Engineer: The target is a bacterial clan AA aspartic protease, or possibly one domain of it: MMMGSVNSRREAIIQFVVLGENHQRQAIKAVIDTGYTGFLTLPSAIITKLGLTWYMQEEGILGDGSLCMFNVFEATVIWDGQIKSIEINESETDPLVGMGLLDGYELNIQGFAGGLVTIKPLS

The starting binder is an antibody Fv, numbered sequentially along each chain: VH: QVQLVQSGAEVKKPGASVKVSCKASGYIKTSPKVHWVRQAPGQGLEWMGWILTTYGVTNYAQKVQGRVTMTADTSTSTAYMDLRSLRSDDTAVYYCARREAGTPNLVWGQGTTVTVSS VL: DIVMTQTPLSLSVTPGQPASISCKSSQSFLDDTRNLSLYWYLQKPGQPPQLLIYEVSKLDSGVPDRFSGSGSGTDFTLKISRVEAEDVGIYYCMQQKPMQLTFGQGTKVEIK

Co-folded model of the target and the binder:
Amino acid sequence: MMMGSVNSRREAIIQFVVLGENHQRQAIKAVIDTGYTGFLTLPSAIITKLGLTWYMQEEGILGDGSLCMFNVFEATVIWDGQIKSIEINESETDPLVGMGLLDGYELNIQGFAGGLVTIKPLS
Amino acid sequence: QVQLVQSGAEVKKPGASVKVSCKASGYIKTSPKVHWVRQAPGQGLEWMGWILTTYGVTNYAQKVQGRVTMTADTSTSTAYMDLRSLRSDDTAVYYCARREAGTPNLVWGQGTTVTVSS
Amino acid sequence: DIVMTQTPLSLSVTPGQPASISCKSSQSFLDDTRNLSLYWYLQKPGQPPQLLIYEVSKLDSGVPDRFSGSGSGTDFTLKISRVEAEDVGIYYCMQQKPMQLTFGQGTKVEIK
Repeated sequence: MMMGSVNSRREAIIQFVVLGENHQRQAIKAVIDTGYTGFLTLPSAIITKLGLTWYMQEEGILGDGSLCMFNVFEATVIWDGQIKSIEINESETDPLVGMGLLDGYELNIQGFAGGLVTIKPLS
Repeated sequence: QVQLVQSGAEVKKPGASVKVSCKASGYIKTSPKVHWVRQAPGQGLEWMGWILTTYGVTNYAQKVQGRVTMTADTSTSTAYMDLRSLRSDDTAVYYCARREAGTPNLVWGQGTTVTVSS
Repeated sequence: DIVMTQTPLSLSVTPGQPASISCKSSQSFLDDTRNLSLYWYLQKPGQPPQLLIYEVSKLDSGVPDRFSGSGSGTDFTLKISRVEAEDVGIYYCMQQKPMQLTFGQGTKVEIK
């Protein structure tokens, strides 16, 4: 089970570790975005710091319906105490956690600042 | 250019074990994940799993779960695949593969023929 | 558990004629983000697989333009506009995801 909280901007925040080259570990605070179907977005600075490997380009649909190409990187995370190999989309926004990482989990959010966020495995 | 050089062919009896090595040569950045793929005679490619060499974490295909162990020695840039309790249907060419940094391409080793016969 | 199904499994072609190979995934490749993780490989006898097409339709460096890839969702196609003797071998579609590689069964292409 993973735990986080709602911040003062009404964003549900979760923290977890992204593993990089040379045994680097980076704690990442990410906004949970159930409208994002991928796994995780990271800004270029973090991708470069961790030495993450470019994987491919991917088409995405932006909120206005337009198409955009995104760079995709290969990364490893510790998610709910398990090491997972996932795709990272490069984006300059705050890091986002998408439905790809939530697959197989129940998300609960107490919708107020300081509210509890929980992510529990579906049995 | 990175090259993956595998250990030589092996002949084994049923019930034995085999350990195949895969050494990266050349200084080109690759993904730390090493895939193992095998191909039985006249058959298609079968993914066996991967090892994340930096942290020793593995993910095995269900068909070989419990009989395979993947390890790595980062000081020698070498990954290993150990398959135990060999059966005649484990006769195959065993390949290692890694993603080349900055490309979508997998770099493949030359293959290691493992023959399991009485 | 994603299954990649290729058709046909074997193809005998007169030199200079076209060939077409289908690859069908049991699950869609991310309906909203259009995942481009579909690849085509050629394996010549006694050799490891070699990349032909990446991200559904992009030719690898040095691959002749008689090869083309297309498709989306669950259905993907490799076409050879004019088959040549050097094109003999087994063609695989492959899905490359961070958690695993998934191969089609292969399509053997022979010259008639």

What is the site like?

Analyst: It is mostly strands, with glutamates scattered among hydrophobic side chains. All structures and binding effects here are computed rather than measured, and may be mistaken.

Engineer: The first variant combines heavy-chain Y55N and light-chain P98Y. The original tyrosine rests on target L19 and H23 and hydrogen-bonds to the G20 and Q24 backbones; the proline contacts target E87. Is the pair expected to enhance or reduce affinity?

Analyst: It is expected to reduce it, so the start remains the running best. No reliable pose emerges, but asparagine probably cannot cover the ring's patch.

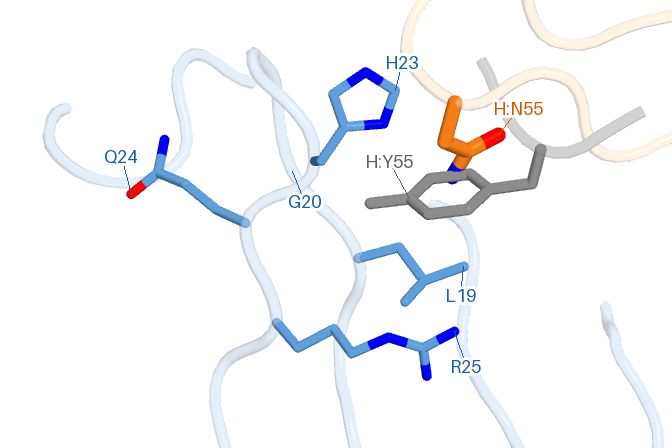
Heavy-chain Y55N, with the old side chain gray, the new one orange, and target residues including L19 and H23 blue. Here and below, any dashes link polar atoms that lie close in one sampled model; the description keeps to bonds found in a majority of the models.

Engineer: Heavy-chain S31 hydrogen-bonds to target E74, while light-chain N35 has no stable partner. Does the variant with S31F and N35T bind less well than the running best?

Analyst: No, about as well in the prediction, and neither change is kept. Its placement is too uncertain to explain the tolerance.

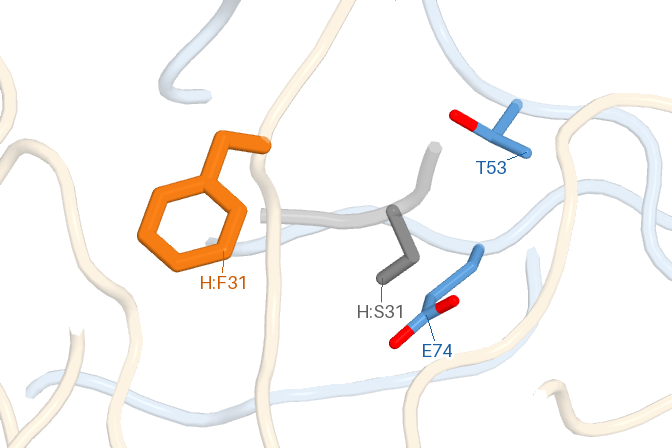
Heavy-chain S31F, overlaid on the earlier pose, near target T53 and E74.

Engineer: Heavy-chain L52 leans on target T76, and light-chain D32 makes no lasting contact. Are L52S and D32L bad news for binding?

Analyst: No, they are predicted good news, and both enter the running best. The serine only grazes T76. Heavy-chain P32 and T54 now engage target E21, which loses its salt bridge to heavy-chain K29, and light-chain L36 meets target E59. Removing a negative charge near an acidic surface may help.

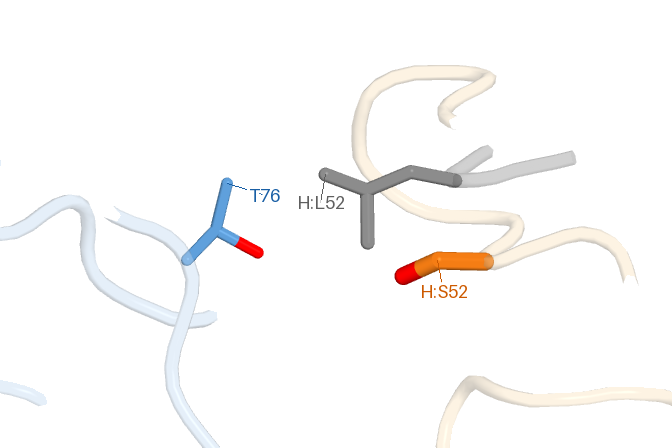
Heavy-chain L52S beside target T76.

Engineer: That heavy-chain serine now becomes arginine, and light-chain N35, which brushes target E58 and E59, becomes leucine. Weaker or stronger with S52R and N35L?

Analyst: Weaker, as modelled, so both are dropped. The pose is unresolved, though arginine may crowd the space beside target T76.

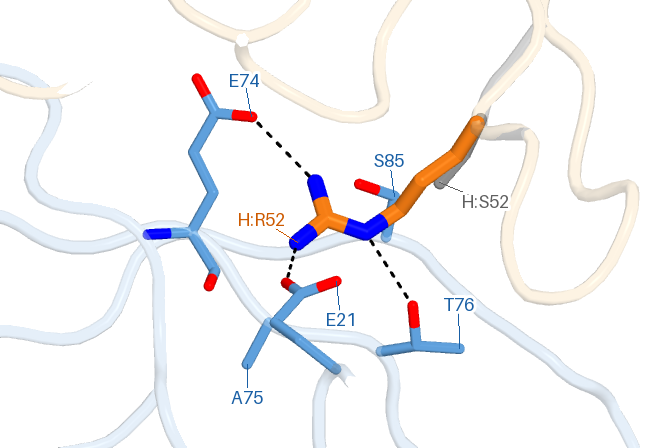
Heavy-chain S52R near target E21, E74 and T76.

Engineer: Light-chain R34 skims target T37 and E58 through I61, and light-chain K97 forms salt bridges with target E58 and E87. Is binding impaired by R34H with K97N?

Analyst: Yes, predicted binding is severely impaired, and the running best stands. There is no dependable structure, but losing positive charge beside those glutamates is a plausible cause.

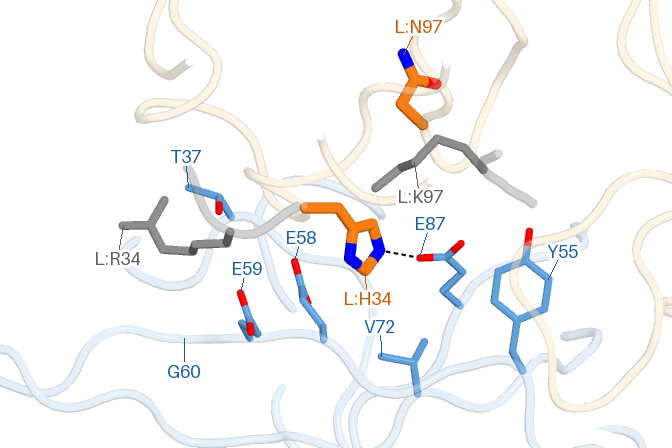
Light-chain R34H and K97N near target E58, E59 and E87.

Engineer: Take light-chain L32K, Q96R and K97R. The leucine has no steady partner, the glutamine contacts target Y55 and bonds to it through its own backbone, and the lysine bridges target E58 and E87. Should affinity rise or fall?

Analyst: It is expected to rise greatly, and all three are carried forward. Light-chain K32 hydrogen-bonds to the backbones of target G35 and I61, R96 adds a bond to the target Y55 backbone, and R97 keeps the E58 bridge. Light-chain R34 also pairs with target E59. Extra positive charge and backbone bonding probably suit this acidic region, though no single change can be credited.

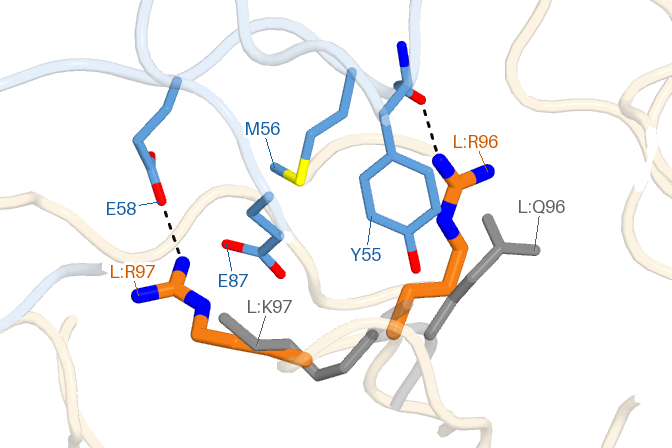
Light-chain K97R and Q96R with target Y55, M56, E58 and E87.

Engineer: Heavy-chain Y55 now lies against target L19, H23, T76 and I83, still bonding to G20. Light-chain R34 holds target E59 and touches L67. Does the variant with Y55L and R34F bind less well?

Analyst: Yes, far less well by prediction, so it is set aside. No trustworthy pose is available, but leucine lacks the hydroxyl and phenylalanine the charge, and either loss could matter.

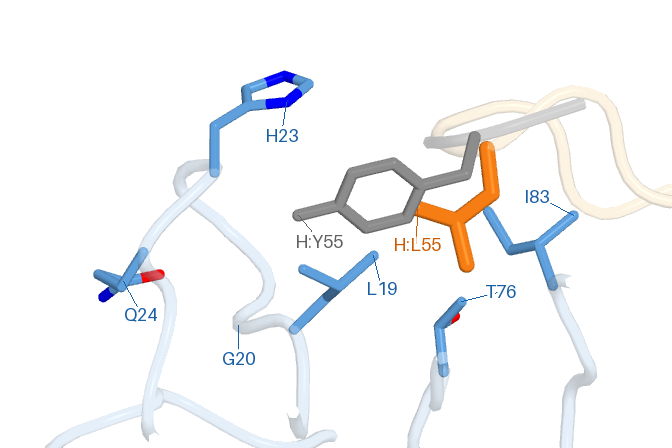
Heavy-chain Y55L, overlaid on the earlier pose, near target L19, H23, T76 and I83.

Engineer: Light-chain N35 bonds through its backbone to target E58, and light-chain S37 touches target M56. Are N35D and S37R bad news?

Analyst: Yes, predicted binding falls, and neither stays. The arginine keeps M56 and bridges target E58 and E87, but the aspartate holds nothing, and heavy-chain contacts with target E21, T53 and E74 are lost. Those losses may outweigh the new bridges.

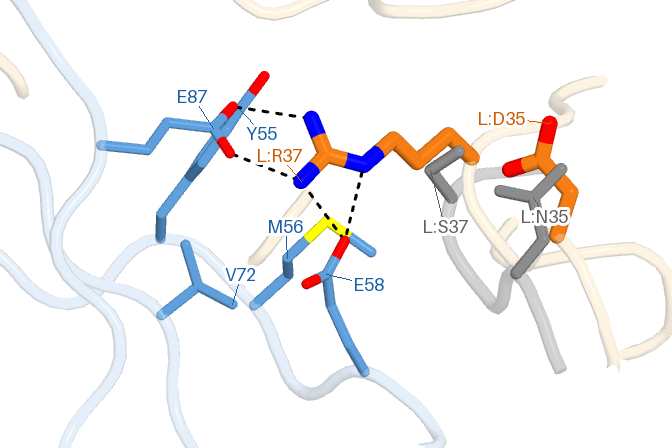
Light-chain S37R and N35D near target M56, E58 and E87.

Engineer: Heavy-chain P32 sits against target T53. Light-chain L36 lies on target E58 and E59, with a backbone bond to E58. Weaker or stronger with P32S and L36H?

Analyst: Much weaker, as computed, so the running best holds. The pose is uncertain; proline's rigidity or leucine's nonpolar fit may be missed.

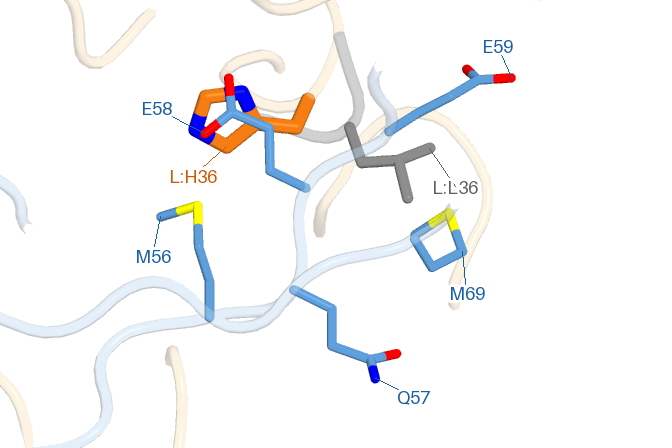
Light-chain L36H near target M56, E58 and E59.

Engineer: Consider heavy-chain Y55H with light-chain T33I and R96L. The tyrosine covers the patch around target L19, the threonine touches target E58 and F70, and the arginine bonds to target Y55. Is binding impaired?

Analyst: Yes, heavily in the prediction, and nothing is kept. Histidine retains only target L19 and T76, isoleucine lies along E58 to G60, and leucine loses the side-chain bond to the target Y55 backbone. The smaller ring and lost hydrogen bonds probably contribute.

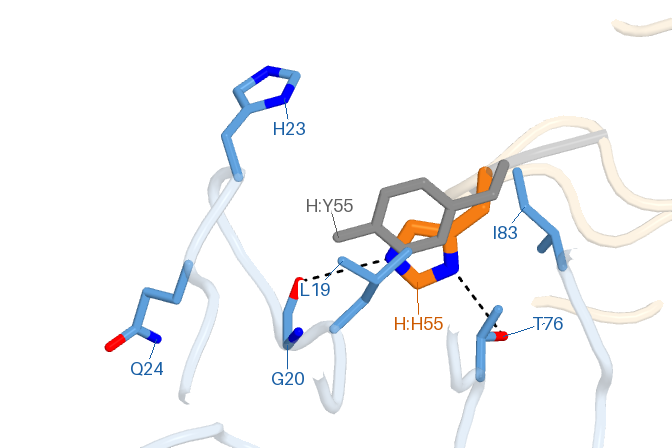
Heavy-chain Y55H near target L19, G20, H23 and T76.

Engineer: Heavy-chain Y55T and light-chain R96I replace that same tyrosine and arginine. Is the expected effect enhancing or reducing?

Analyst: Affinity is expected to drop sharply, so both residues stay as they were. This variant cannot be placed reliably, but short, branched side chains probably cannot reach the same partners.

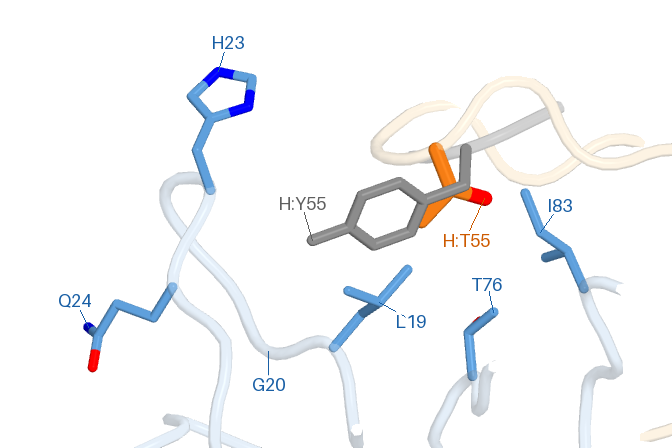
Heavy-chain Y55T near target L19, H23 and I83.

Engineer: Return to heavy-chain P32, on target T53, and light-chain L36, on target E58 and E59. Does the variant with P32K and L36S bind less well?

Analyst: Yes, modelled binding is far poorer, and it is discarded. Lysine gains a salt bridge to target E21, but serine scarcely reaches E58 and E59. Light-chain R34 loses its backbone pairing with E59, and heavy-chain K33 its bridge to target E74. The leucine may help seat its loop.

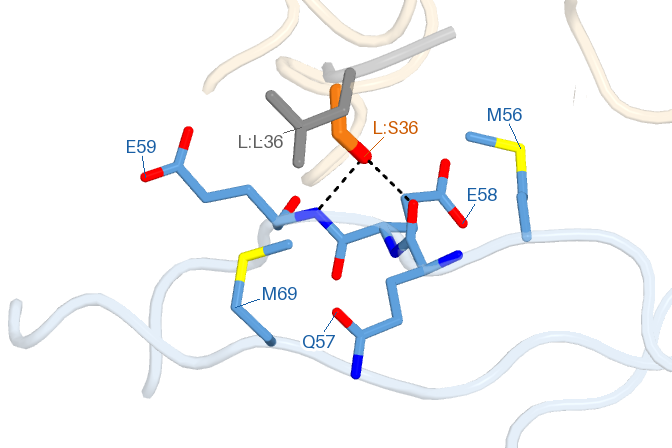
Light-chain L36S near target E58, E59 and M69.

Engineer: Heavy-chain T103 grazes target W54, light-chain K32 bonds to target G35 and I61, and light-chain S37 touches target M56. Do T103V, K32V and S37T impair binding?

Analyst: Yes, the predicted loss is large, and none is retained. Heavy-chain V103 still grazes W54, but light-chain V32 has no stable contact, and light-chain T37 only brushes target E58. Losing the lysine's charge and bonds may loosen the loop.

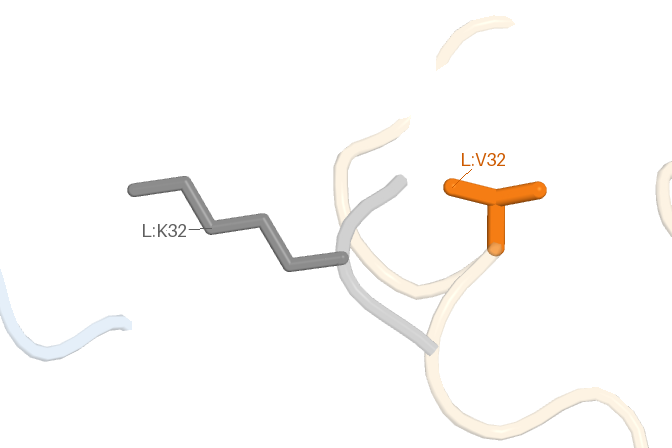
Light-chain K32V, with the old binder overlaid on the new pose and no target residue close enough to draw.

Engineer: Heavy-chain S31 bonds to target E74, and light-chain S37 touches target M56. Light-chain M99 nestles among target Y55, E74, S85, I86 and E87. Are S31H, S37Y and M99V bad news?

Analyst: Yes, very bad for predicted binding, so the running best is unchanged. No convincing pose emerges. Valine may underfill methionine's space, or tyrosine may crowd its neighbours; the histidine is less suspect, since phenylalanine appears tolerated there.

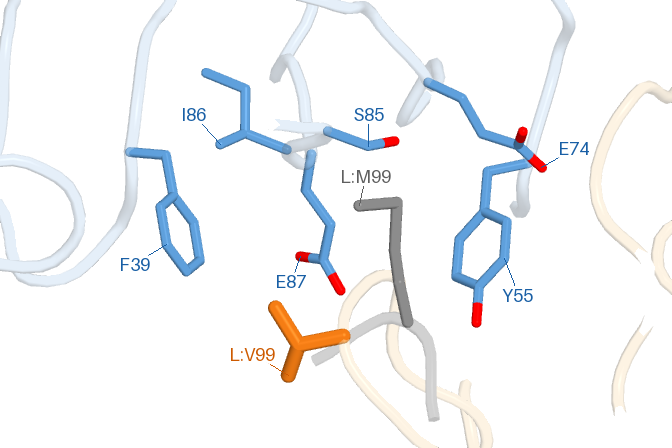
Light-chain M99V, overlaid on the earlier pose, near target Y55, S85 and E87.

Engineer: Heavy-chain G102 lightly touches target W54, and light-chain T33 rests on target E58 and F70. Weaker or stronger with G102A and T33N?

Analyst: Stronger, by prediction, making this the running best. Alanine's contact stays marginal, while asparagine pairs backbone to backbone with target I61. Light-chain L30 and D31 gain backbone bonds to target T37, and L30 meets target F39, although light-chain R34 releases target E59. A reseated light-chain loop may explain the gain.

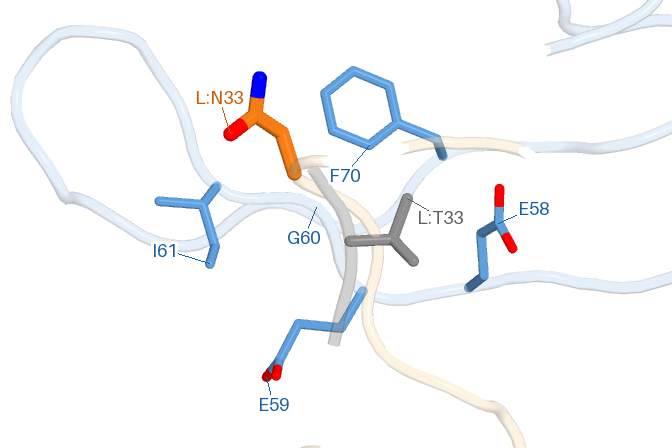
Light-chain T33N near target E58, I61 and F70.

Engineer: Heavy-chain W50 touches target S85, light-chain N33 pairs with target I61, and light-chain M99 sits between target Y55 and S85 to E87. Are W50L, N33V and M99K expected to enhance or reduce affinity?

Analyst: They are expected to reduce it greatly, and none is adopted. The geometry is uncertain, but burying a lysine, shrinking the tryptophan or disturbing the loop could each be costly.

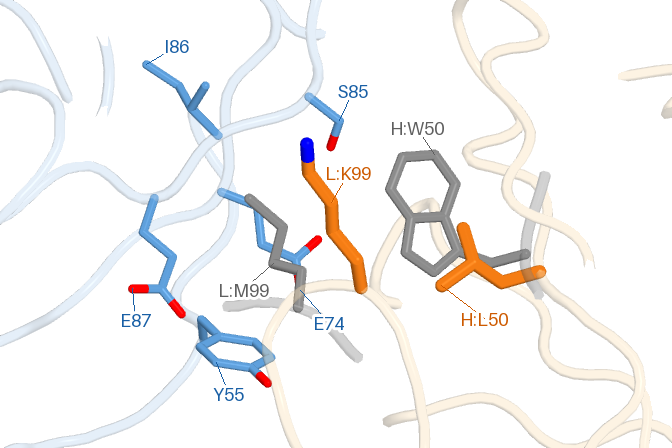
Light-chain M99K and heavy-chain W50L near target Y55, E74 and S85.

Engineer: Which design is best overall?

Analyst: The one carrying heavy-chain L52S and G102A with light-chain D32K, T33N, Q96R and K97R. Its modelled interface is confident, and it is predicted to bind far better than the start: VH: QVQLVQSGAEVKKPGASVKVSCKASGYIKTSPKVHWVRQAPGQGLEWMGWISTTYGVTNYAQKVQGRVTMTADTSTSTAYMDLRSLRSDDTAVYYCARREAATPNLVWGQGTTVTVSS VL: DIVMTQTPLSLSVTPGQPASISCKSSQSFLDKNRNLSLYWYLQKPGQPPQLLIYEVSKLDSGVPDRFSGSGSGTDFTLKISRVEAEDVGIYYCMQRRPMQLTFGQGTKVEIK

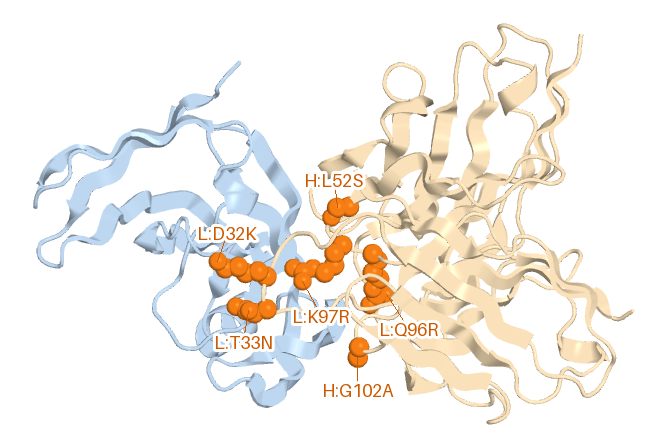
The final complex, with the target pale blue, the binder pale orange and side chains that differ from the start as orange spheres.

Engineer: What does this target want from a binder?

Analyst: The predictions favor positive side chains facing its glutamates: light-chain R34 and R97 at target E58, R97 also at E87, and heavy-chain K33 and R99 at target E74. They favor backbone bonds from the light-chain loop bearing K32 and N33 to target T37, E59 and I61, and an arginine at light-chain 96 to bond with target Y55.

For packing, they favor tyrosine at heavy-chain 55, methionine at light-chain 99 and leucine at light-chain 36. They argue against shrinking those side chains, removing the light-chain positive charges, or adding salt bridges at the expense of existing contacts. Because every variant combines changes, each position's role remains an inference.